Designing an antibody Fv against CutA

The target was the divalent-cation tolerance protein CutA: MPDRPVLIMVTTGGRDDAERLGEALVVERLAACCSVVPSVHSFYYWDGQLKREHEALLLVKTVESRSEAVQEYVRSHHDYELPEILQIAVEGGSPAYLKWLEDQVSQRMR

The starting Fv, with its heavy chain (HC) and light chain (LC) each numbered sequentially, was: VH: QVQLVQSGAEVKKPGASVKVSCKASGYNANDLLIHWVRQAPGQGLEYMGWILVSSGWTNYAQKFQGRVTMTRDTSISTVYMEVRRLRSDDTAVYYCATISLDIDVWGQGTLVTVSS VL: DIVMTQSPSSLSASVGDRVTITCRASQNVYNFLHWYQHEPGKAPKLLIYAADNLEGGVTSRFSGSGSGTDFTLTISTLQPEDFATYYCLQSLSFPLTFGGGTKVDIK

This is the structural model for those sequences.
């Protein structure tokens, strides 16, 4: 019955994008908390070329039932060709924190 | 609790610009995401975009990209929406609103009339 | 953009009638679908949020149902103050998009 906690990792083009998106997700109650790692270096092949990018990482703490909605929100609020979004199941954590997390993303807080 | 109060009606000529203000009052007025919506006479509601008051981050619907600018002044909890190069089909009532699962509050609307 | 197809575009009804308005989204919007009542000269008024939740202070004659792509607003017993235009709104995918509206007129 409890909605399972998940962590959604979103890579953005820079710190400002991660911060803006993270704040918006919390304001819209799609996430309980968003944390930003402001600088990451990404290496990958794209169109046959090795890319070296300075990016940021947005960590979205939410519940599984919100996961697909979070992914659509990110896609539609950011101009990405291939959104770098990964979902990780949260296998456990402090009970009080996990309870708080679920409560923050319940349907209406009124 | 939260209230949004907009500036008064405006009459403009084609080619001019208009800047509508929306003052937020109440608890955490600078933590809002403010949407802008308009309605031309005889038409439905049309979404324009939003501004996150705290950061000034904006997102504009494609139709308005390049002609609309939203800004804010957190010292007076006010956002502004400016439409440039006005045309007669920009005549509408413009609304600011909080459209969220937490709170749904709308300004009273601002009539902008564009006529030769 | 997610297209919200609202039907009917208008209807005529009598006080006491049961009125049903539908809204179809071009993609899944989950429960991020809201219903507004709009009278000329006034700001839109939220009736139903997140598909089926009645906004505080709104009469229980209004109800919402549906999820995903197909949504319905129902007015159980139409009253004189309910003659207005109704809009659905999806709030998940940017840009937010309204349905085309349903004007409810007195017969």
């Amino acid at each position: 019955m409890p909605d399972r906690p998940v962590l959604i990792m979103v890579t953005t083009g820079g710190r400002d994008d991660a911060e803006r998106l993270g704040e918006a997700l919390v304001v819209e109650r799609l996430a309980a908390c968003c944390s930003v790692v402001p600088s990451v270096h990404s290496f990958y092949y794209w169109d046959g070329q090795l890319k070296r990018e300075h990016e940021a990482l947005l960590l979205v703490k939410t519940v599984e039932s919100r996961s697909e909605a979070v992914q659509e929100y990110v896609r539609s609020h950011h101009d990405y060709e291939l959104p770098e979004i990964l979902q990780i199941a949260v296998e456990g954590g402090s009970p009080a924190y996990l309870k708080w997390l679920e409560d923050q993303v319940s349907q209406r807080m009124r | 609790q939260v209230q949004l109060v907009q500036s008064g009606a405006e009459v403009k000529k084609p080619g001019a610009s208009v800047k509508v203000s929306c003052k937020a009052s109440g608890y955490n007025a600078n933590d809002l995401l403010i949407h802008w919506v308009r309605q031309a006479p005889g038409q439905g509601l049309e979404y324009m975009g939003w501004i996150l008051v705290s950061s000034g981050w904006t997102n504009y619907a494609q139709k308005f990209q390049g002609r609309v600018t939203m800004t804010r002044d957190t010292s007076i909890s006010t956002v502004y929406m400016e439409v440039r190069r006005l045309r007669s089909d920009d005549t509408a009532v413009y609304y600011c609103a909080t459209i969220s699962l937490d709170i749904d509050v709308w300004g009273q609307g601002t009539l902008v009339t564009v006529s030769s | 953009d997610i297209v919200m197809t609202q039907s009917p575009s208008s209807l005529s009804a009598s006080v006491g009638d049961r009125v049903t308005i539908t809204c179809r989204a071009s993609q899944n919007v989950y429960n991020f679908l809201h219903w507004y009542q709009h009278e000329p000269g006034k700001a839109p008024k939220l009736l139903i949020y997140a598909a089926d939740n009645l906004e505080g202070g709104v009469t229980s004659r209004f109800s919402g149902s549906g999820s995903g792509t197909d949504f319905t607003l129902t007015i159980s017993t139409l009253q004189p103050e309910d003659f207005a235009t109704y809009y659905c709104l999806q709030s998940l995918s940017f840009p937010l998009t309204f349905g085309g509206g349903t004007k409810v007129d007195i017969k």

All complexes described here were modelled, and every binding outcome was predicted from those models rather than measured.

1. The first round tried LC p.Asp52Lys, a charge reversal in CDR-L2 where the aspartate had no stable contact with CutA. Computed binding stayed about level, so the starting Fv remained the working design. The lysine found no lasting partner either, which probably explained why the charge mattered so little.

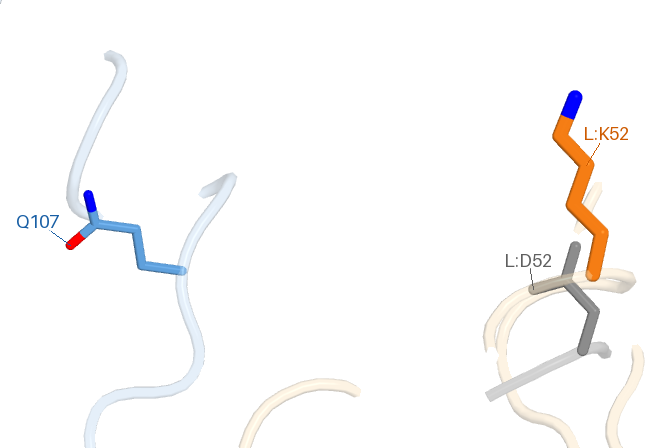
LC p.Asp52Lys is shown with target Gln107, with the old side chain in gray, the new one in orange and the target in blue. Only one of the repeated predictions is pictured each time, with dashes for its possible hydrogen bonds; the text follows the consensus of the predictions, so the two can differ.

2. This round combined HC p.Leu33Phe/p.Ser100Gly with LC p.Tyr49Arg/p.Leu92Phe. HC Leu33 had grazed target Ala24, Val27 and Glu28, and HC Ser100 had grazed target Glu28 and Arg110. LC Tyr49 had rested against target Arg108, and LC Leu92 against target Ala69 and Glu72. The variant ranked far lower and was dropped. It could not be placed reliably on CutA, so no contact or single substitution could be blamed.

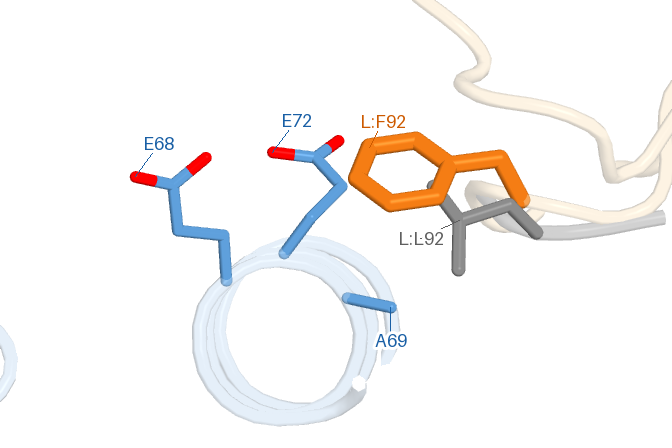
LC p.Leu92Phe is shown with target Glu68, Ala69 and Glu72, with the variant superimposed on the earlier design's pose.

3. HC p.Asp102Phe replaced a CDR-H3 aspartate that lay against target Arg29, formed a salt bridge with it and had a backbone hydrogen bond to target Arg110. The modelled interaction got stronger, and the variant became the working design. The phenylalanine packed against target Arg29, Gln107, Arg108 and Met109, and its main chain hydrogen-bonded to that of Met109. Elsewhere, HC Leu52 and Trp57 reached target Ala24 and HC Trp57 reached target His77, while LC Glu55 lost its salt bridge to target Arg110. A ring covering these loop residues was probably worth more than ion pairs that had to compete with water.

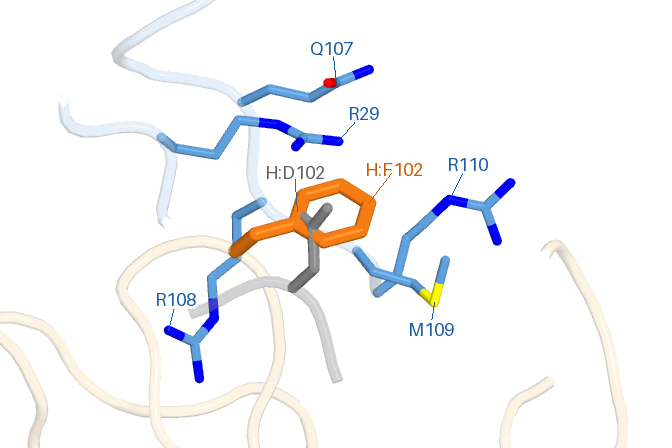
HC p.Asp102Phe is shown with target Arg29, Gln107, Arg108, Met109 and Arg110.

4. In CDR-H2, HC p.Leu52Ile altered a leucine that touched Glu23, Ala24 and Val27 on a target helix. Computed binding went down, and the leucine was kept. Isoleucine held Glu23 and Ala24 but lost Val27. HC Ser55 gained a hydrogen bond to target Glu23, while HC Trp57 came away from target His77. Since the two side chains are isomers, shape was the likely cause, with a branch closer to the backbone fitting less well.

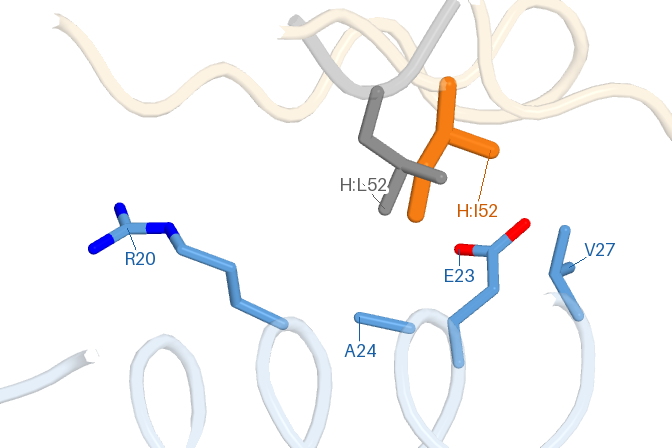
HC p.Leu52Ile is shown with target Arg20, Glu23, Ala24 and Val27.

5. HC p.Leu33Ala shortened a CDR-H1 side chain that now leaned on target Glu28. The calculation neither favored nor disfavored it, and it was not adopted. Alanine only brushed target Val27 and Glu28, which suggested that the leucine's contact had contributed little.

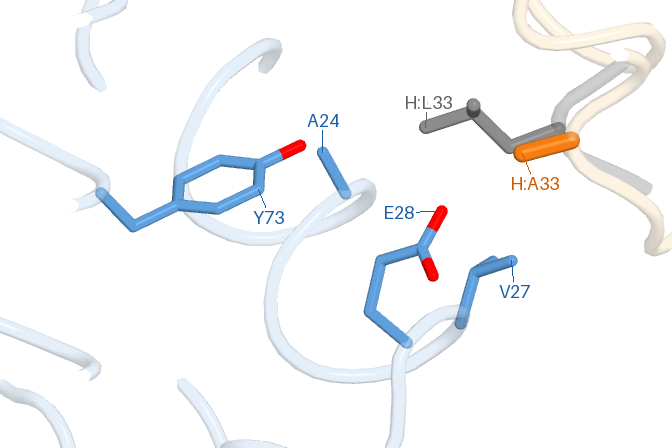
HC p.Leu33Ala is shown with target Ala24, Val27, Glu28 and Tyr73.

6. HC p.Leu101Asp put a charge in CDR-H3, where leucine lay against target Arg66 and made a backbone hydrogen bond to target Arg108. The substitution was disfavored by the calculation and discarded. Aspartate kept both interactions and even added a salt bridge to Arg66, so the contacts alone did not explain the loss. Stripping water from the carboxylate may have cost more than the ion pair returned.

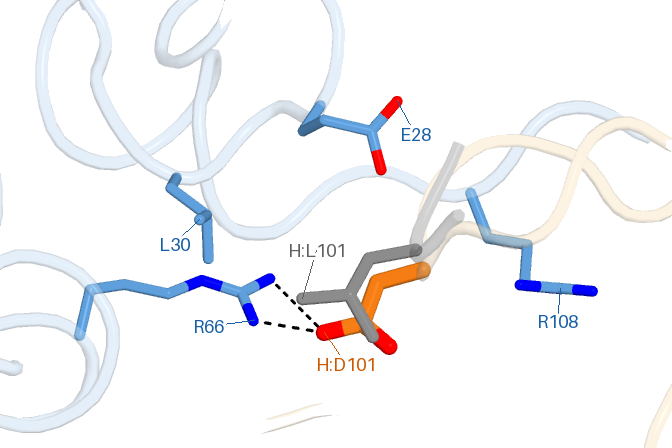
HC p.Leu101Asp is shown with target Glu28, Leu30, Arg66 and Arg108.

7. HC p.Leu32Phe enlarged a CDR-H1 residue in glancing contact with target Val27. The variant ranked about the same, leaving the working design unchanged. Phenylalanine touched Val27 just as lightly, so the added bulk apparently met no new target surface.

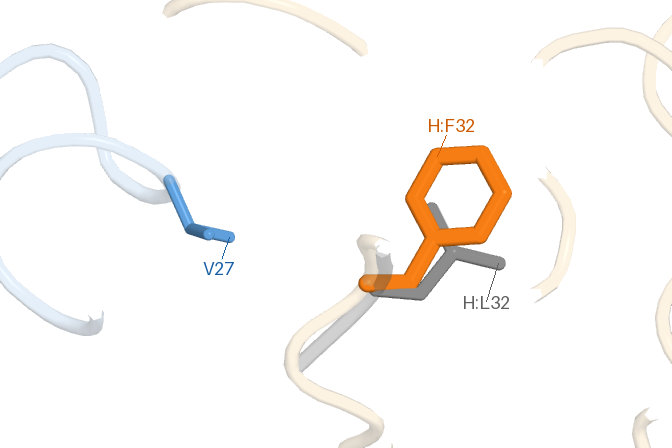
HC p.Leu32Phe is shown with target Val27.

8. In CDR-L1, LC p.Tyr30Ile replaced a tyrosine that lay against target Glu68 and hydrogen-bonded to it. Computed binding went up, and the substitution joined HC Phe102 in the working design. Isoleucine packed against both Glu68 and Ala69 of the target, and LC Asn28 took over hydrogen bonding to Glu68. HC Trp50 lost a hydrogen bond to target His77, and HC Leu101 lost its packing with target Arg66. The compact hydrophobic side chain plausibly sat better on this helix, with a neighbor still satisfying the glutamate.

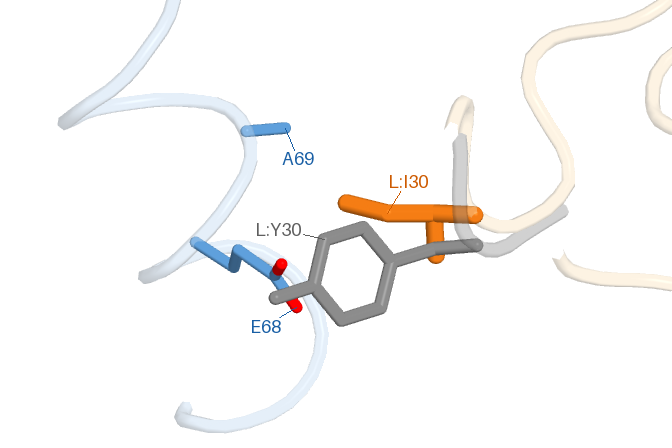
LC p.Tyr30Ile is shown with target Glu68 and Ala69.

9. LC p.Leu92Val trimmed a CDR-L3 residue seated on target Ala69 and Glu72. The modelled interaction was essentially unchanged, and leucine stayed. Valine reached the same residues, so a smaller aliphatic group seemed sufficient. HC Trp50 regained its hydrogen bond to target His77, and HC Ser100 and Leu101 picked up packing with target Glu28 and Arg66, respectively, without any net benefit.

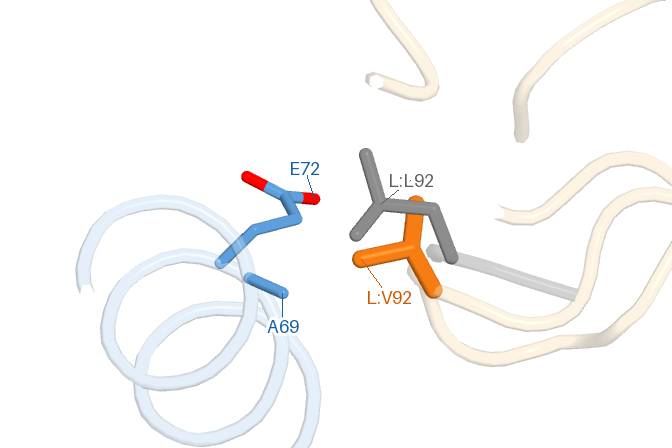
LC p.Leu92Val is shown with target Ala69 and Glu72.

10. LC p.Asn28Tyr exchanged the asparagine that now hydrogen-bonded to target Glu68. Computed binding held steady, and the working design was retained. Tyrosine only skimmed Glu68, which implied that the asparagine's hydrogen bond was dispensable and probably not the main source of the gain in round 8.

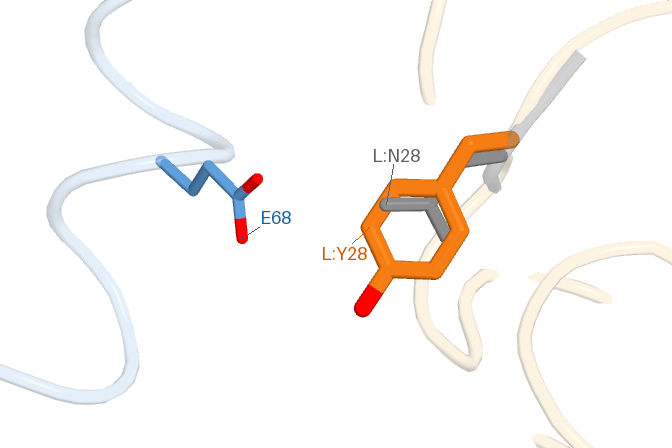
LC p.Asn28Tyr is shown with target Glu68.

11. This round combined HC p.Leu33Ile with LC p.Asn31Asp/p.Phe32Leu/p.Phe94Val. Beforehand, HC Leu33 touched target Glu28, LC Asn31 had no stable partner, LC Phe32 lay against target Leu30 and Ala69, and LC Phe94 made a backbone hydrogen bond to target Ser76. The variant ranked higher, and all four substitutions entered the working design. HC Ile33 spread across target Ala24, Val27 and Glu28. LC Val94 kept the backbone bond and packed against target Ser76 and His77. LC Asp31 merely grazed target Arg66, and LC Leu32 kept only faint contact with target Leu30 and Ala69. Elsewhere, target Glu28 gained packing from HC Ser100 and a main-chain hydrogen bond with HC Leu101. On the other hand, HC Asp31 came near the like-charged target Glu23, HC Leu52 and Trp57 left target Ala24, and LC Ser93 lost its hydrogen bond to target Glu72. Closer fitting of branched side chains to the helices may have outweighed those costs, but no single substitution could be credited.

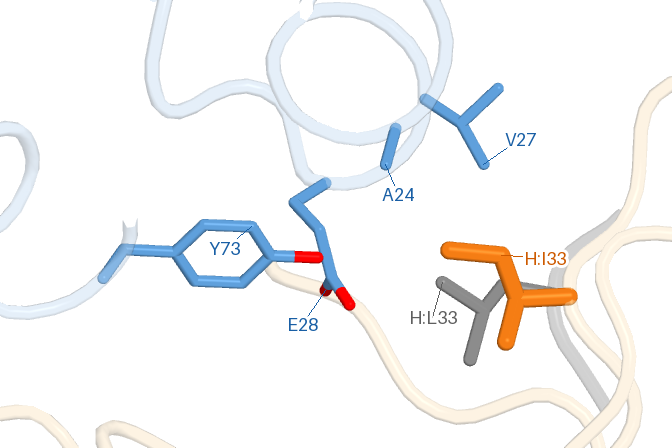
HC p.Leu33Ile is shown with target Ala24, Val27, Glu28 and Tyr73.

12. LC p.Leu92Val came up again in this new background, where the leucine still rested on target Ala69 and Glu72. The ranking hardly moved, and the substitution was not kept. Valine preserved both contacts, LC Leu32 settled onto target Ala69, and LC Ser93 hydrogen-bonded to target Ser76. Leucine and valine thus appeared interchangeable here in both backgrounds.

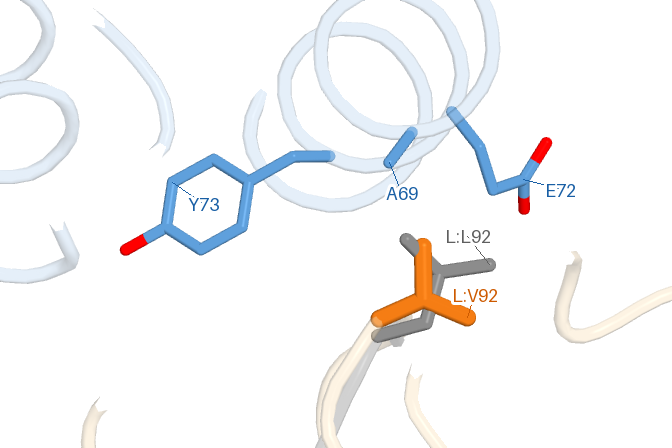
LC p.Leu92Val is shown with target Ala69, Glu72 and Tyr73.

13. LC p.Ser91Asn lengthened a CDR-L3 residue that had no persistent contact with CutA. The calculation showed no clear preference, so serine remained. Asparagine just reached target Glu28, and LC Ser93 recovered its hydrogen bond to target Glu72, but these polar contacts seemed to add little.

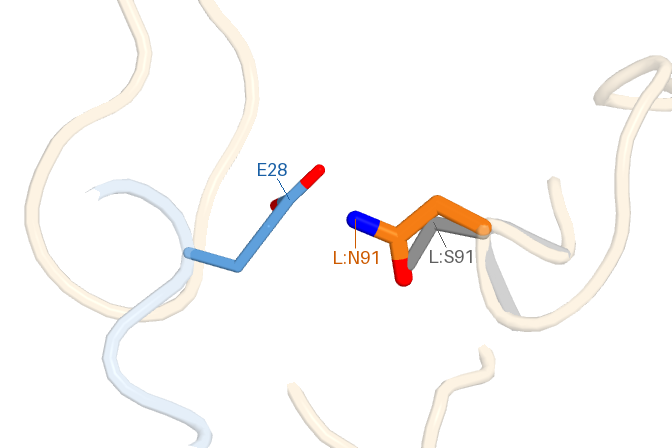
LC p.Ser91Asn is shown with target Glu28.

14. HC p.Phe102Asp restored the starting residue in place of the phenylalanine that covered target Arg29, Gln107, Arg108 and Met109 and bonded to the Met109 backbone. The modelled interaction got weaker, and phenylalanine was retained. Aspartate recovered its packing and salt bridge with target Arg29 and its backbone bond to target Arg110. LC Glu55 again paired with Arg110, and LC Asn53 hydrogen-bonded to target Gln107. However, HC Ser100 lost a backbone bond to target Arg108, and HC Leu101 lost its main-chain bond to target Glu28 and its packing with target Arg29. Together with round 3, this suggested that the ring supplied valuable packing and perhaps helped seat the rest of CDR-H3.

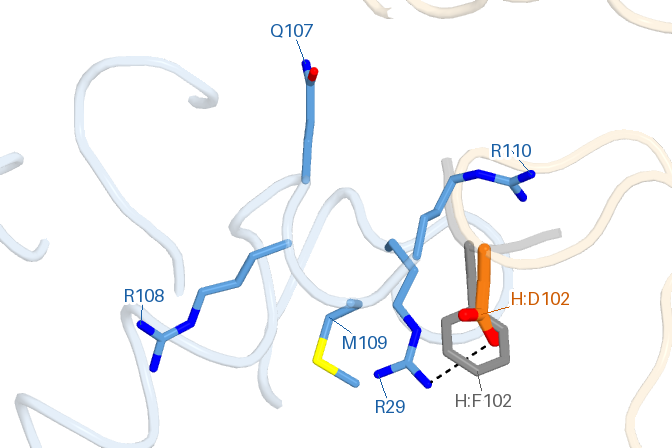
HC p.Phe102Asp is shown with target Arg29, Gln107, Arg108, Met109 and Arg110.

15. HC p.Leu52Phe placed a ring where leucine now packed only against target Glu23. This variant ranked lower and was set aside. Phenylalanine contacted target Ala24 instead, while HC Ile33 lost Ala24 and HC Trp57 lost target Leu21. LC Leu92 gained target Tyr73 and HC Asp31 moved clear of target Glu23, but these changes did not compensate. The ring probably disturbed its neighbors, consistent with the sensitivity to shape seen in round 4.

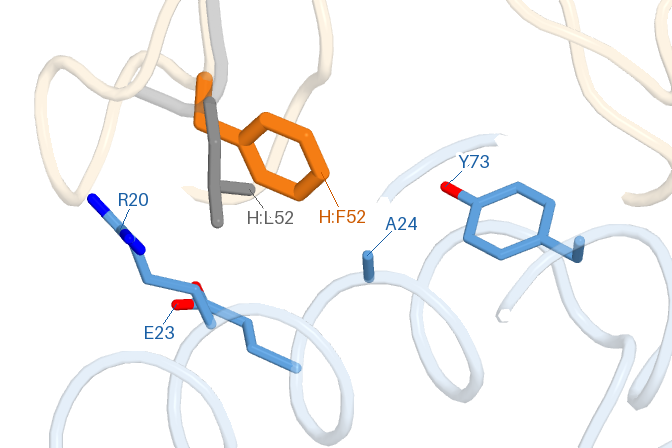
HC p.Leu52Phe is shown with target Arg20, Glu23, Ala24 and Tyr73.

16. LC p.Glu55Lys reversed the charge of a CDR-L2 glutamate that was by then salt-bridged to target Arg108. Computed binding remained much the same, and glutamate stayed. The lysine, HC Asp104 and LC Leu46 all packed against target Met109, and LC Tyr49 hydrogen-bonded to its backbone. Meanwhile, HC Ser100 and Leu101 lost their backbone bonds to target Arg108, and HC Leu101 came off target Arg29. The target's C-terminal tail seemed able to trade one set of contacts for another of similar worth.

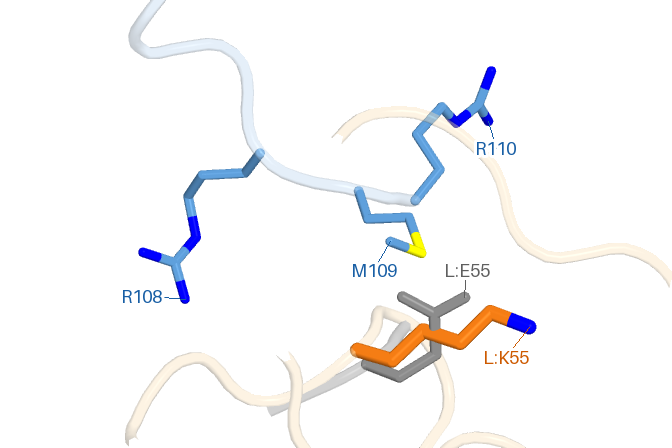
LC p.Glu55Lys is shown with target Arg108, Met109 and Arg110.

The best design overall was the working design from round 11, carrying HC p.Leu33Ile/p.Asp102Phe and LC p.Tyr30Ile/p.Asn31Asp/p.Phe32Leu/p.Phe94Val. It ranked far higher than the starting Fv, and its interface was predicted with confidence.

Its sequence was: VH: QVQLVQSGAEVKKPGASVKVSCKASGYNANDLIIHWVRQAPGQGLEYMGWILVSSGWTNYAQKFQGRVTMTRDTSISTVYMEVRRLRSDDTAVYYCATISLFIDVWGQGTLVTVSS VL: DIVMTQSPSSLSASVGDRVTITCRASQNVIDLLHWYQHEPGKAPKLLIYAADNLEGGVTSRFSGSGSGTDFTLTISTLQPEDFATYYCLQSLSVPLTFGGGTKVDIK

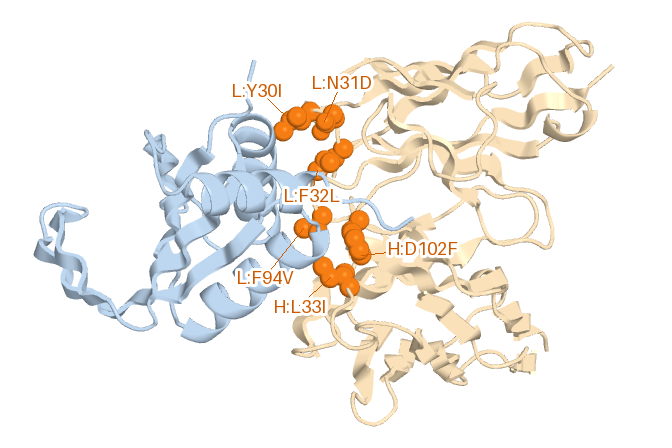
The whole final complex is shown with CutA in pale blue, the Fv in pale orange and the side chains that differ from the start as orange spheres.

Against CutA, the predictions favored well-fitted hydrophobic side chains over added salt bridges. In CDR-H3 they preferred phenylalanine at HC 102, against target Arg29 and Gln107 to Met109, and leucine at HC 101, with backbone hydrogen bonds securing the loop. Along the helices they favored leucine at HC 52, beside target Glu23, and isoleucine at LC 30, on target Glu68 and Ala69. HC Ile33 and LC Val94 also packed against the helices, but were favored only as a set with LC Asp31 and Leu32. HC Trp50 and Trp57 covered target His77, with Trp57 also on target Arg20 and Leu21, though neither was varied. Either leucine or valine served at LC 92, and the single substitutions at HC 32 and LC 28, 52, 55 and 91 made little difference. The predictions argued against aspartate at HC 101 or 102, even with a target arginine as partner, against isoleucine or phenylalanine at HC 52, and against the combination tried in round 2.